Nanobody design against the DksA C4-type domain-containing protein from Actinomycetota

Target sequence, possibly one domain of the protein: MDDPFDHIRARFSRLYEPYISIGKGWYPLLLELDAELTTIDPDLRYAQIKEKWGELRVYTTSDIDVVRAAIHRAEAKSRITCESCGAAGSMCKRGSWYRTLCESCAAESNYVPHQAR

Starting nanobody, numbered sequentially rather than by an antibody scheme: DVQLVESGGGLVQAGGSLGLSCAASGTISSLNLMGWYRQAPGKQREMVATSITGYGEFYADSAKGRFTISRDNAKNTVYLQMNSLKPEDTAVYYCNYIEIGSSRPYGSYWGQGTQVTVSS

Modelled complex:
Amino acid sequence: MDDPFDHIRARFSRLYEPYISIGKGWYPLLLELDAELTTIDPDLRYAQIKEKWGELRVYTTSDIDVVRAAIHRAEAKSRITCESCGAAGSMCKRGSWYRTLCESCAAESNYVPHQAR
Amino acid sequence: DVQLVESGGGLVQAGGSLGLSCAASGTISSLNLMGWYRQAPGKQREMVATSITGYGEFYADSAKGRFTISRDNAKNTVYLQMNSLKPEDTAVYYCNYIEIGSSRPYGSYWGQGTQVTVSS
Repeated sequence: MDDPFDHIRARFSRLYEPYISIGKGWYPLLLELDAELTTIDPDLRYAQIKEKWGELRVYTTSDIDVVRAAIHRAEAKSRITCESCGAAGSMCKRGSWYRTLCESCAAESNYVPHQAR
Repeated sequence: DVQLVESGGGLVQAGGSLGLSCAASGTISSLNLMGWYRQAPGKQREMVATSITGYGEFYADSAKGRFTISRDNAKNTVYLQMNSLKPEDTAVYYCNYIEIGSSRPYGSYWGQGTQVTVSS
């Protein structure tokens, strides 16, 4: 509940639960994406916004190439942005859990660098 | 509608300091993102620092420890204090505003940019 995404939740399609759960380090990333998508398609509706395997994942009801390209750029940026603090980060692992973290945030939470194949 | 007025750019020697400011006017809510981005020739625009009302400040790795973003909510103004400047900080710096607290989506607003040049 304590996040800056009420306006984004209001843009979810009524067919989907407006659940958003990402770390603070990605707050600017999602706000910037939403602002870009609003310019491209003001009537766009979200279906899912989540972290999965250390990456931001955003799904919408739109199927146009410009929207897909904007989402792919944001998802690519999330793979190099620490989910905890927003600094430059990389894929890290702790057991079966994956997150994109900077070196200091990874050390604080016992994650180690991981190169996925 | 939002207008952004940037100031503070210029030429500075390496190791020096420079302060940027950006005042937002027009239809401003109390909930917003204001931030600084930069673009060097031949490079993509990149985030430097952002401030989200009530949710803190965020810095690119290149800015951490040297740059400080702050804001004056009464004046709808965001500042970027840049210390220990390096030639690689040379870029056009842009102010950005994103509305968070309104049901009317406008995307984002950008300033015209201010040149920062750091000589060796």

All structures and binding changes here were computed from a model's assessment of each variant's interface, not measured.

The first candidate made the edits Phe58→Tyr and Gly107→Glu in the starting nanobody and was predicted to bind much more weakly. Phe58, in CDR2, had rested against the target's Lys24 and Pro28, while Gly107, in CDR3, only grazed target Ala35, Thr38 and Thr39. The model could not place the candidate reliably, so neither the added hydroxyl nor the new charge could be singled out. The starting sequence remained the working design.

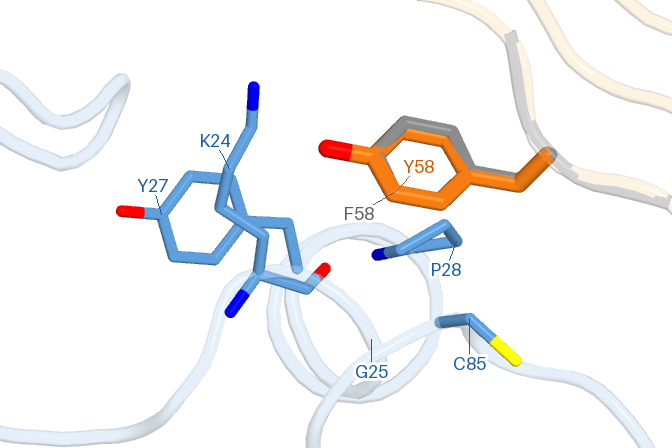
Phe58→Tyr overlaid on the working design's pose near target Lys24 and Pro28, with the old side chain gray, the new one orange and target residues blue. Here and below, any dashes link polar atoms that lie close in one sampled model; the text counts only contacts that most of the models share.

Tyr59→Lys with Ser108→Ile weakened predicted binding. CDR2 position 59 stayed at the fringe of the target's Gly86–Ala87 loop. In CDR3, Ile108 settled against target Ala35, which serine had only brushed, but the binder's Ile98 lost its contact with that alanine. One hydrophobic contact may simply have displaced another.

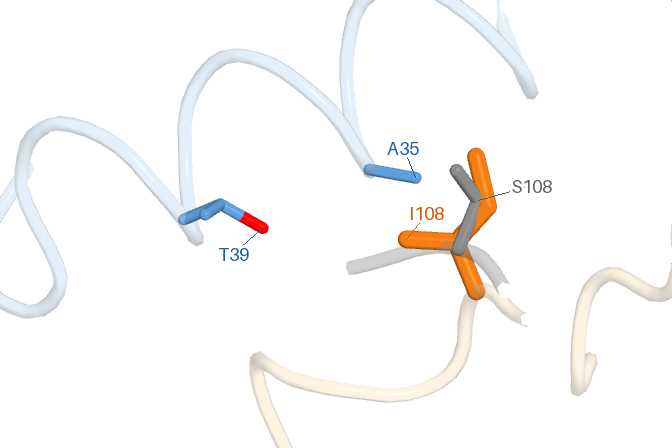
Ser108→Ile beside target Ala35 and Thr39.

A candidate combining Tyr59→Glu and Ile100→Thr was also predicted to bind more weakly. Glu59 remained peripheral. Thr100, in CDR3, kept isoleucine's contacts with target His7 and Leu31 and added a backbone hydrogen bond to His7, while the binder's Tyr55 gained a hydrogen bond to target Asp2. These gains did not explain the decline, though threonine offers leucine less nonpolar surface.

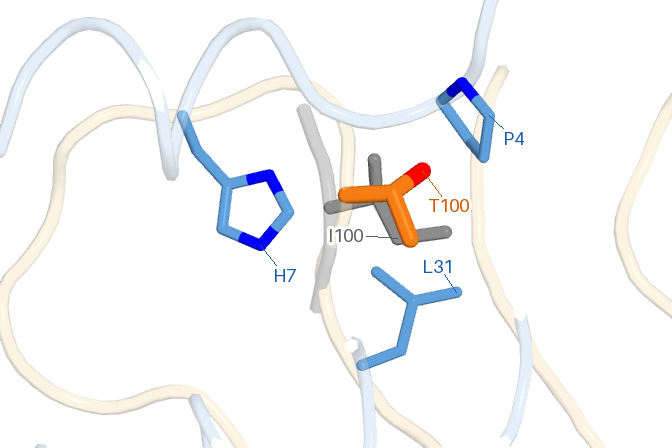
Ile100→Thr among target Pro4, His7 and Leu31.

With Ile52→Glu and Tyr55→Phe, both in CDR2, predicted binding fell sharply, and no dependable pose emerged. Ile52 had occupied a hydrophobic patch formed by target Pro4, Tyr27, Pro28 and Leu31, a costly place to bury a carboxylate. Tyr55 had lain against target Asp2, Asp3, Pro4 and Tyr27 and hydrogen-bonded to the Asp3 backbone. Phenylalanine kept the ring without its hydroxyl, so either edit could have mattered.

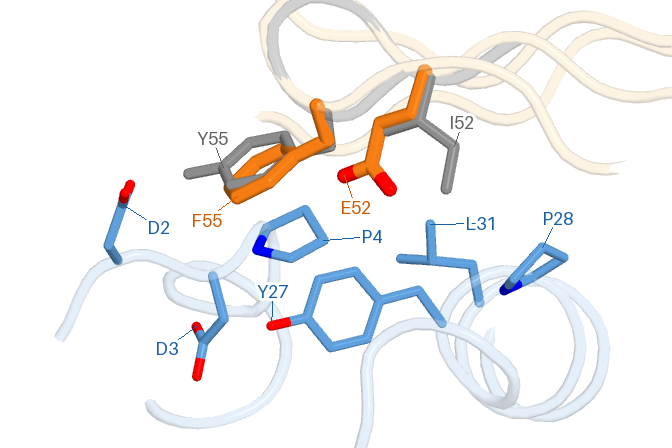
Tyr55→Phe and Ile52→Glu overlaid on the working design's pose near target Asp3, Pro4, Tyr27 and Leu31.

Leu33→Ile and Tyr106→Leu gave much weaker predicted binding and an uncertain placement. Leu33, in CDR1, had touched target Pro28 and Leu31, whereas Tyr106, in CDR3, merely skimmed target Thr38 and Thr39. Isoleucine branches closer to the backbone than leucine and may have fitted poorly, although its effect was not isolated.

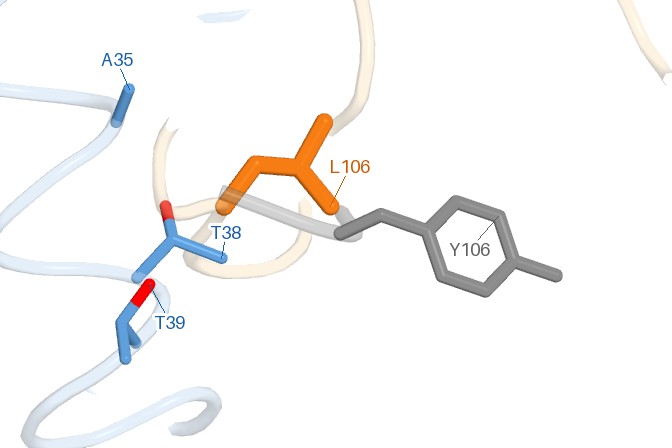
Tyr106→Leu overlaid on the working design's pose near target Ala35, Thr38 and Thr39.

The pair Tyr55→Val and Gly107→Asn was predicted to bind far more weakly, with no trustworthy pose. Valine lacks both the reach and the hydroxyl that Tyr55 had brought to the target's N-terminal loop. Position 107 had contributed little contact, though replacing glycine could have constrained CDR3.

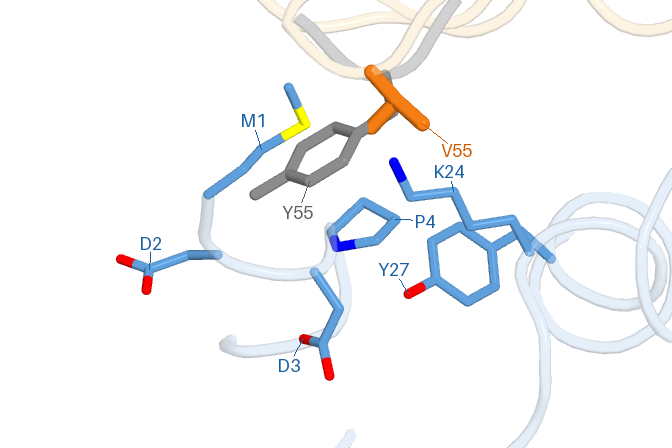
Tyr55→Val near target Asp2, Asp3, Pro4 and Tyr27.

Tyr55→Ser together with Ser108→Asp brought a large drop in predicted binding and left the complex unresolved. Serine retained a hydroxyl, but probably on too short a side chain to replace tyrosine at target Asp3. Asp108 also added negative charge near the target helix bearing Glu32 and Asp34.

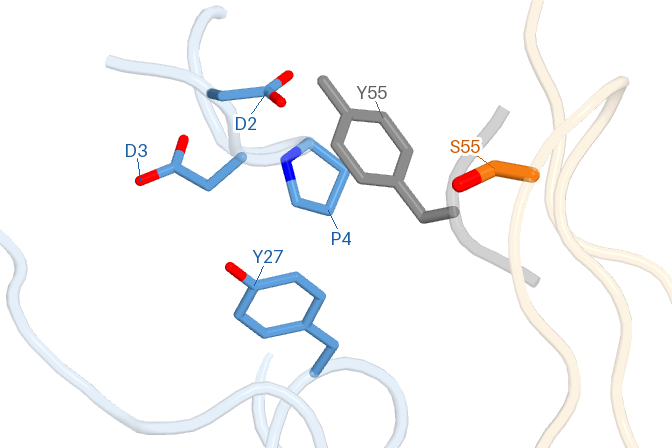
Tyr55→Ser overlaid on the working design's pose near target Asp2, Asp3, Pro4 and Tyr27.

When Tyr55→Gly accompanied Glu99→Asp, the candidate was predicted to bind much more weakly and could not be positioned reliably. Glu99, in CDR3, had only brushed target His7, and its charge was conserved. Losing the entire side chain that covered target Pro4 and Tyr27 seemed the likelier cause.

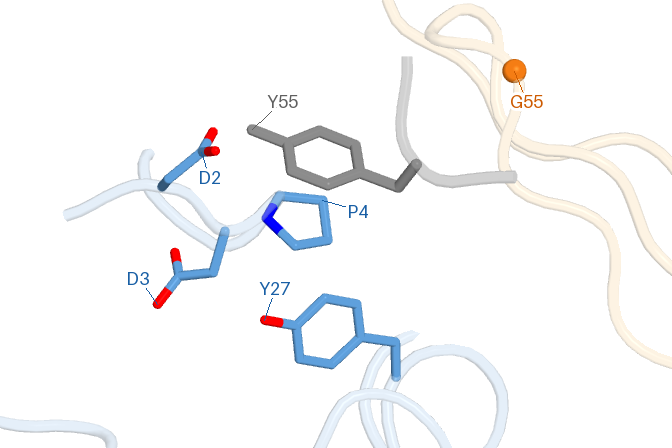
Tyr55→Gly overlaid on the working design's pose near target Asp2, Asp3, Pro4 and Tyr27.

Leu33→Phe with Tyr55→Glu was likewise predicted to bind far more weakly, without a settled pose. The larger ring at 33 may have crowded target Pro28 and Leu31, while glutamate at 55 risked repulsion from target Asp2 and Asp3.

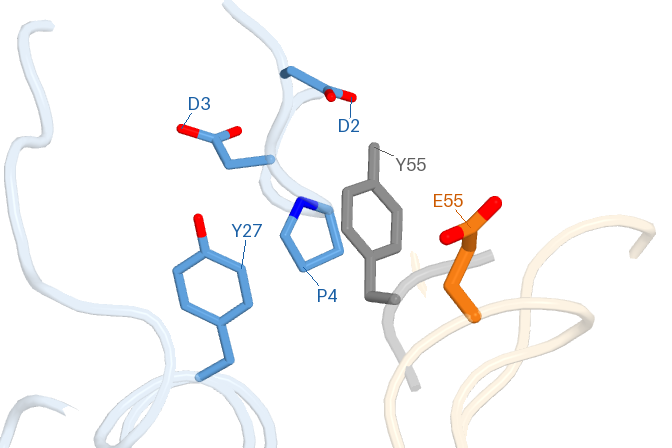
Tyr55→Glu overlaid on the working design's pose near target Asp2, Asp3, Pro4 and Tyr27.

Ile100→Thr, this time with Tyr106→Trp, lowered predicted binding. Thr100 still met target His7 and Leu31, the bulky Trp106 only grazed target Thr38, and the binder's Ile98 gained contact with Leu31. The contacts offered no clear explanation, but both candidates carrying Thr100 had now declined, suggesting a preference for isoleucine there.

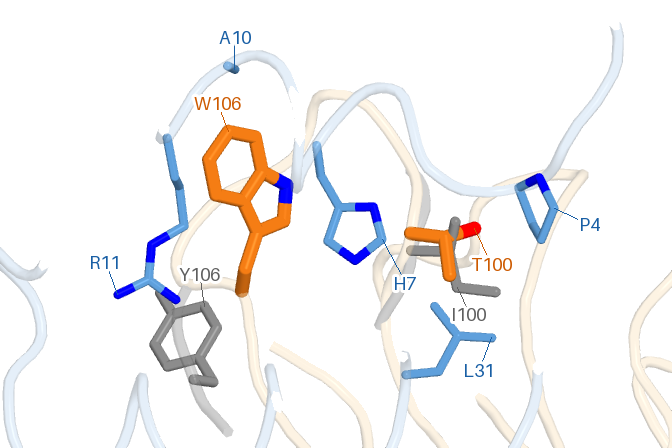
Ile100→Thr and Tyr106→Trp near target His7, Arg11 and Leu31.

The neighboring edits Gly107→Val and Ser108→Asn produced a candidate predicted to bind more weakly. Asn108 drew against target Ala35, but Val107 lost even glycine's light contact with that helix. As with Ile108, closer contact with Ala35 came without an overall gain.

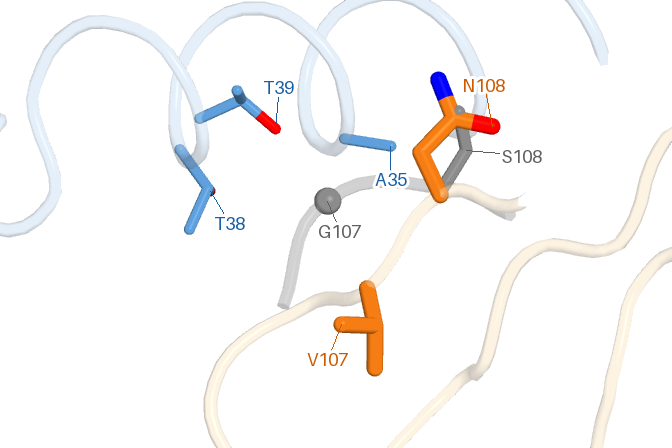
Ser108→Asn and Gly107→Val beside target Ala35, Thr38 and Thr39.

For Phe58→Thr and Tyr106→Arg, predicted binding was much weaker and the placement unreliable. Threonine removed the ring that had covered target Lys24 and Pro28, while arginine put a charge at a marginal position. Both replacements of Phe58 had accompanied large losses, hinting that a plain aromatic ring suited this surface.

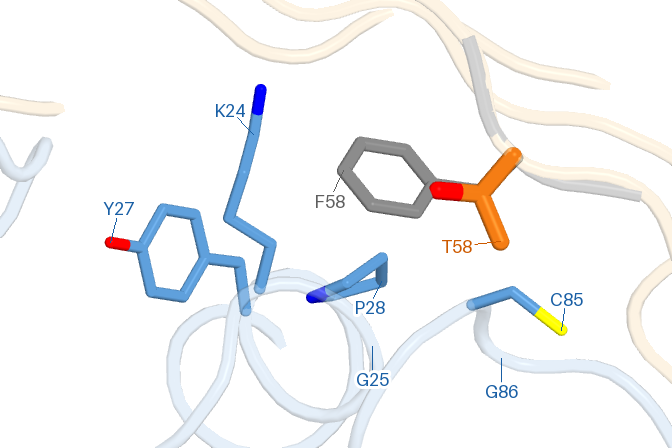
Phe58→Thr overlaid on the working design's pose near target Lys24, Tyr27 and Pro28.

Ile52→Arg plus Ile100→Val was predicted to bind far more weakly, and no convincing pose was found. Arginine introduced a long, charged side chain into the hydrophobic patch around target Tyr27 and Pro28. Valine shortened the side chain facing target His7 and Leu31, so both edits may have loosened adjoining nonpolar contacts.

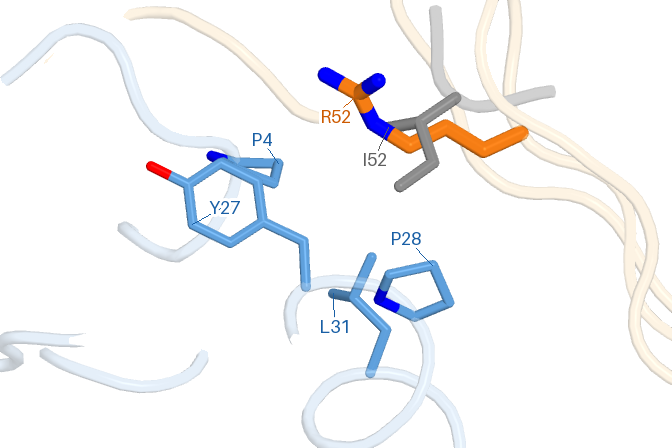
Ile52→Arg among target Pro4, Tyr27, Pro28 and Leu31.

Tyr59→Asn and Ser102→Asp greatly weakened predicted binding and left the pose uncertain. Tyr59 had only skirted target Gly86 and Ala87, and Ser102, in CDR3, had only brushed target His7, so lost contacts hardly explained the result. Added negative charge near the target's acidic N-terminus was one possibility.

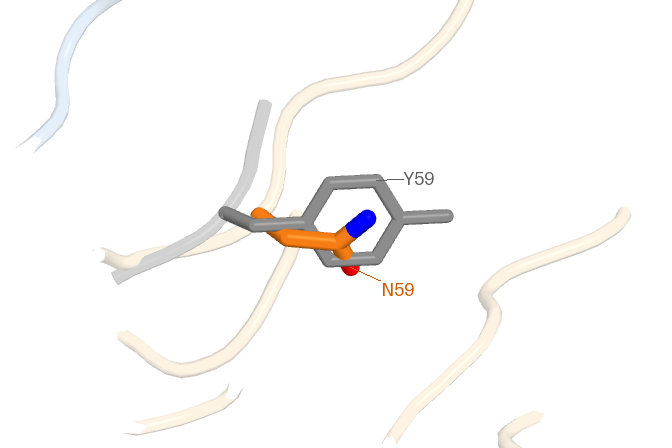
Tyr59→Asn overlaid on the working design's pose, with no target residue close enough to draw.

The candidate with Tyr106→Ala and Ser108→Arg was predicted to bind more tightly. Serine had lightly touched target Ala35 and Thr39, whereas Arg108 reached target Glu32, lying against it and forming a salt bridge. Ala106 made only glancing contact with target Arg11 and Thr38. The charge pair was a plausible source of the gain, though removing tyrosine's bulk may also have helped. Both edits entered the working design.

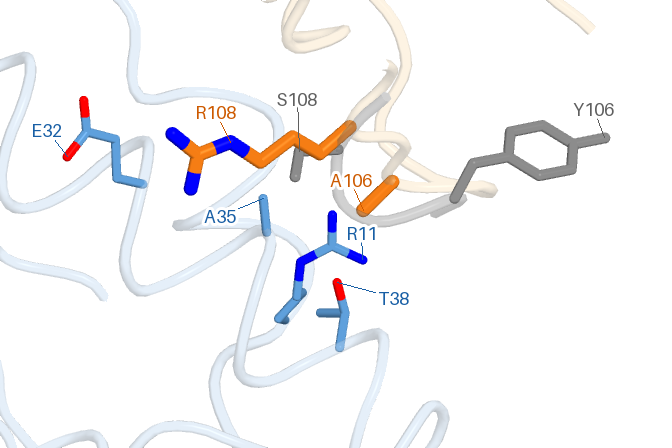
Tyr106→Ala and Ser108→Arg near target Arg11, Glu32, Ala35 and Thr38.

On that background, Leu33→Asn and Ser103→Asn made predicted binding much weaker. Asn33 kept contact with target Leu31 but lost Pro28, and contact with target Ala35 passed from the binder's Ile98 to Arg108. CDR3 position 103 had no persistent target contact before or after, which pointed toward the polar amide at 33 as a poor match for a nonpolar surface.

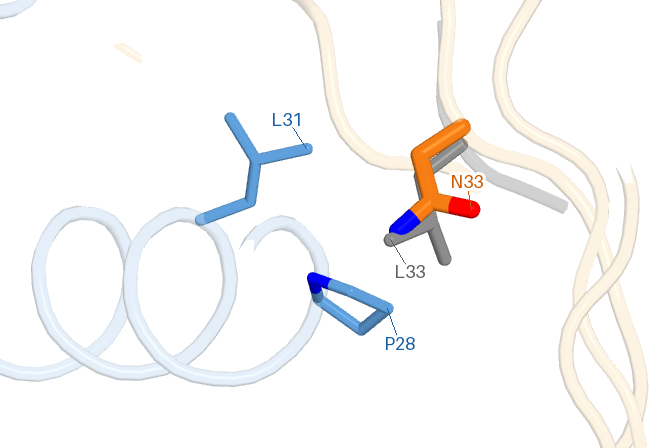
Leu33→Asn beside target Pro28 and Leu31.

Ser103→Arg with Gly107→Lys was predicted to bind more tightly than the working design, in which neither position held a lasting contact. Arg103 now lay against target Ala10, and Lys107 grazed target Ala35, Thr38 and Thr39. The binder's Ser102 gained a backbone-to-backbone hydrogen bond with target His7, while binder Ile100 left His7 and took over contact with target Pro4 from Ile52. A reseated CDR3 and added positive charge against an acidic target may both have contributed. Both edits were carried forward.

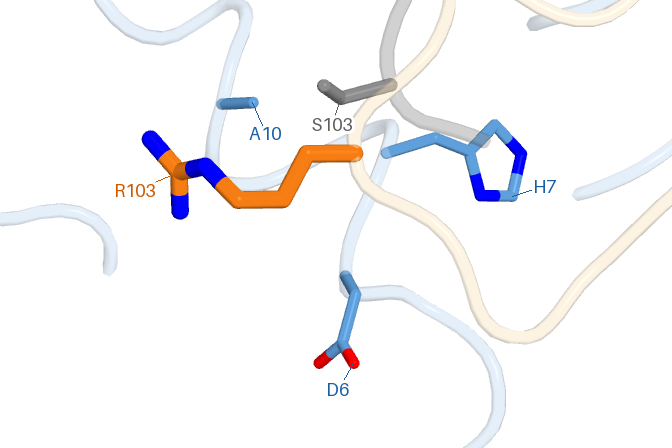
Ser103→Arg near target Asp6, His7 and Ala10.

Ile52→Tyr and Ser102→Leu led to far weaker predicted binding, with no reliable placement. Tyrosine may have been too large for the space isoleucine filled against target Tyr27, Pro28 and Leu31. Leucine could in principle keep the backbone bond to target His7, but its bulk might have shifted the loop.

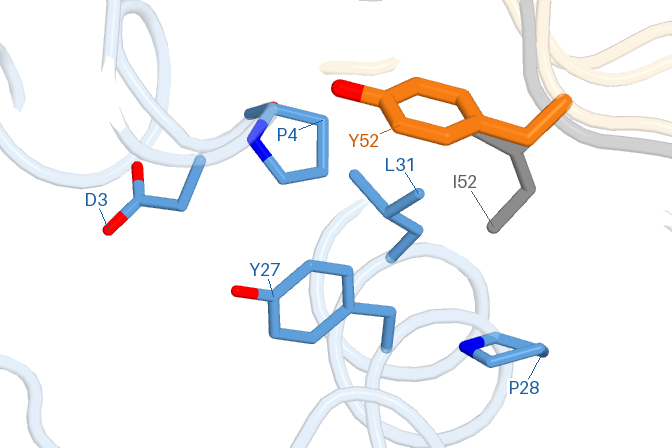
Ile52→Tyr overlaid on the working design's pose near target Tyr27, Pro28 and Leu31.

With Ile52→Val and Ala106→Asn, the candidate was predicted to bind much more weakly. The shorter Val52 retained target Leu31 but lost Tyr27 and Pro28. Ala106 had made a backbone hydrogen bond to target Thr38, whereas Asn106 lay against target His7 instead, and the binder's Arg103 lost target Ala10. An underfilled hydrophobic patch and a displaced CDR3 were both plausible causes.

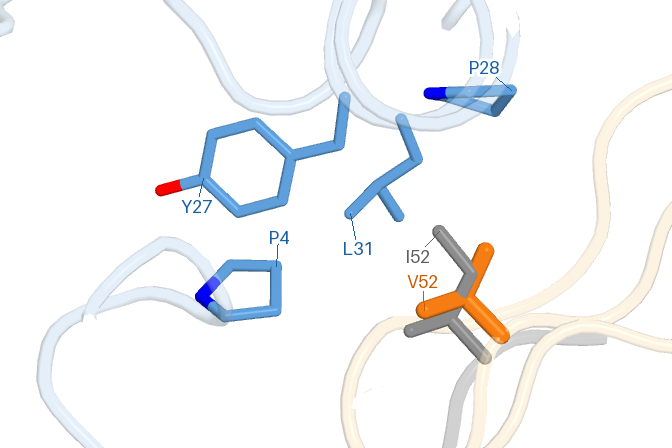
Ile52→Val among target Pro4, Tyr27, Pro28 and Leu31.

The best design overall carried Ser103→Arg, Tyr106→Ala, Gly107→Lys and Ser108→Arg. It was predicted to bind much more tightly than the starting nanobody, with a confidently modelled interface.

Final sequence: DVQLVESGGGLVQAGGSLGLSCAASGTISSLNLMGWYRQAPGKQREMVATSITGYGEFYADSAKGRFTISRDNAKNTVYLQMNSLKPEDTAVYYCNYIEIGSRRPAKRYWGQGTQVTVSS

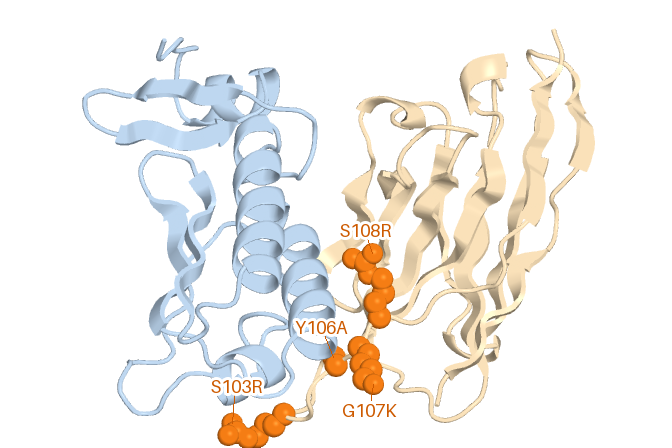
The whole final complex, with the target pale blue, the binder pale orange and side chains differing from the start as orange spheres.

Because edits came in pairs, preferences at single positions remain inferences. The predictions favored hydrophobic side chains closely fitted to target Pro4, Tyr27, Pro28 and Leu31, supplied by the binder's Leu33, Ile52, Phe58 and Ile100, with Tyr55 providing a ring and a hydrogen bond at the target's N-terminal loop. Binder Tyr37 hydrogen-bonded to target Glu32, Ile98 covered Glu32 and Ala35, and Thr50 and Asp61 touched target Pro28 and Ala88, respectively, though none of these binder positions was varied.

In CDR3, the predictions favored arginine at 108 to pair with target Glu32, basic residues at 103 and 107, and small residues at 102 and 106, whose backbones bonded to target His7 and Thr38. They argued against adding acidic residues, replacing Tyr55 or Tyr59, or changing the size, shape or polarity of the central hydrophobic side chains.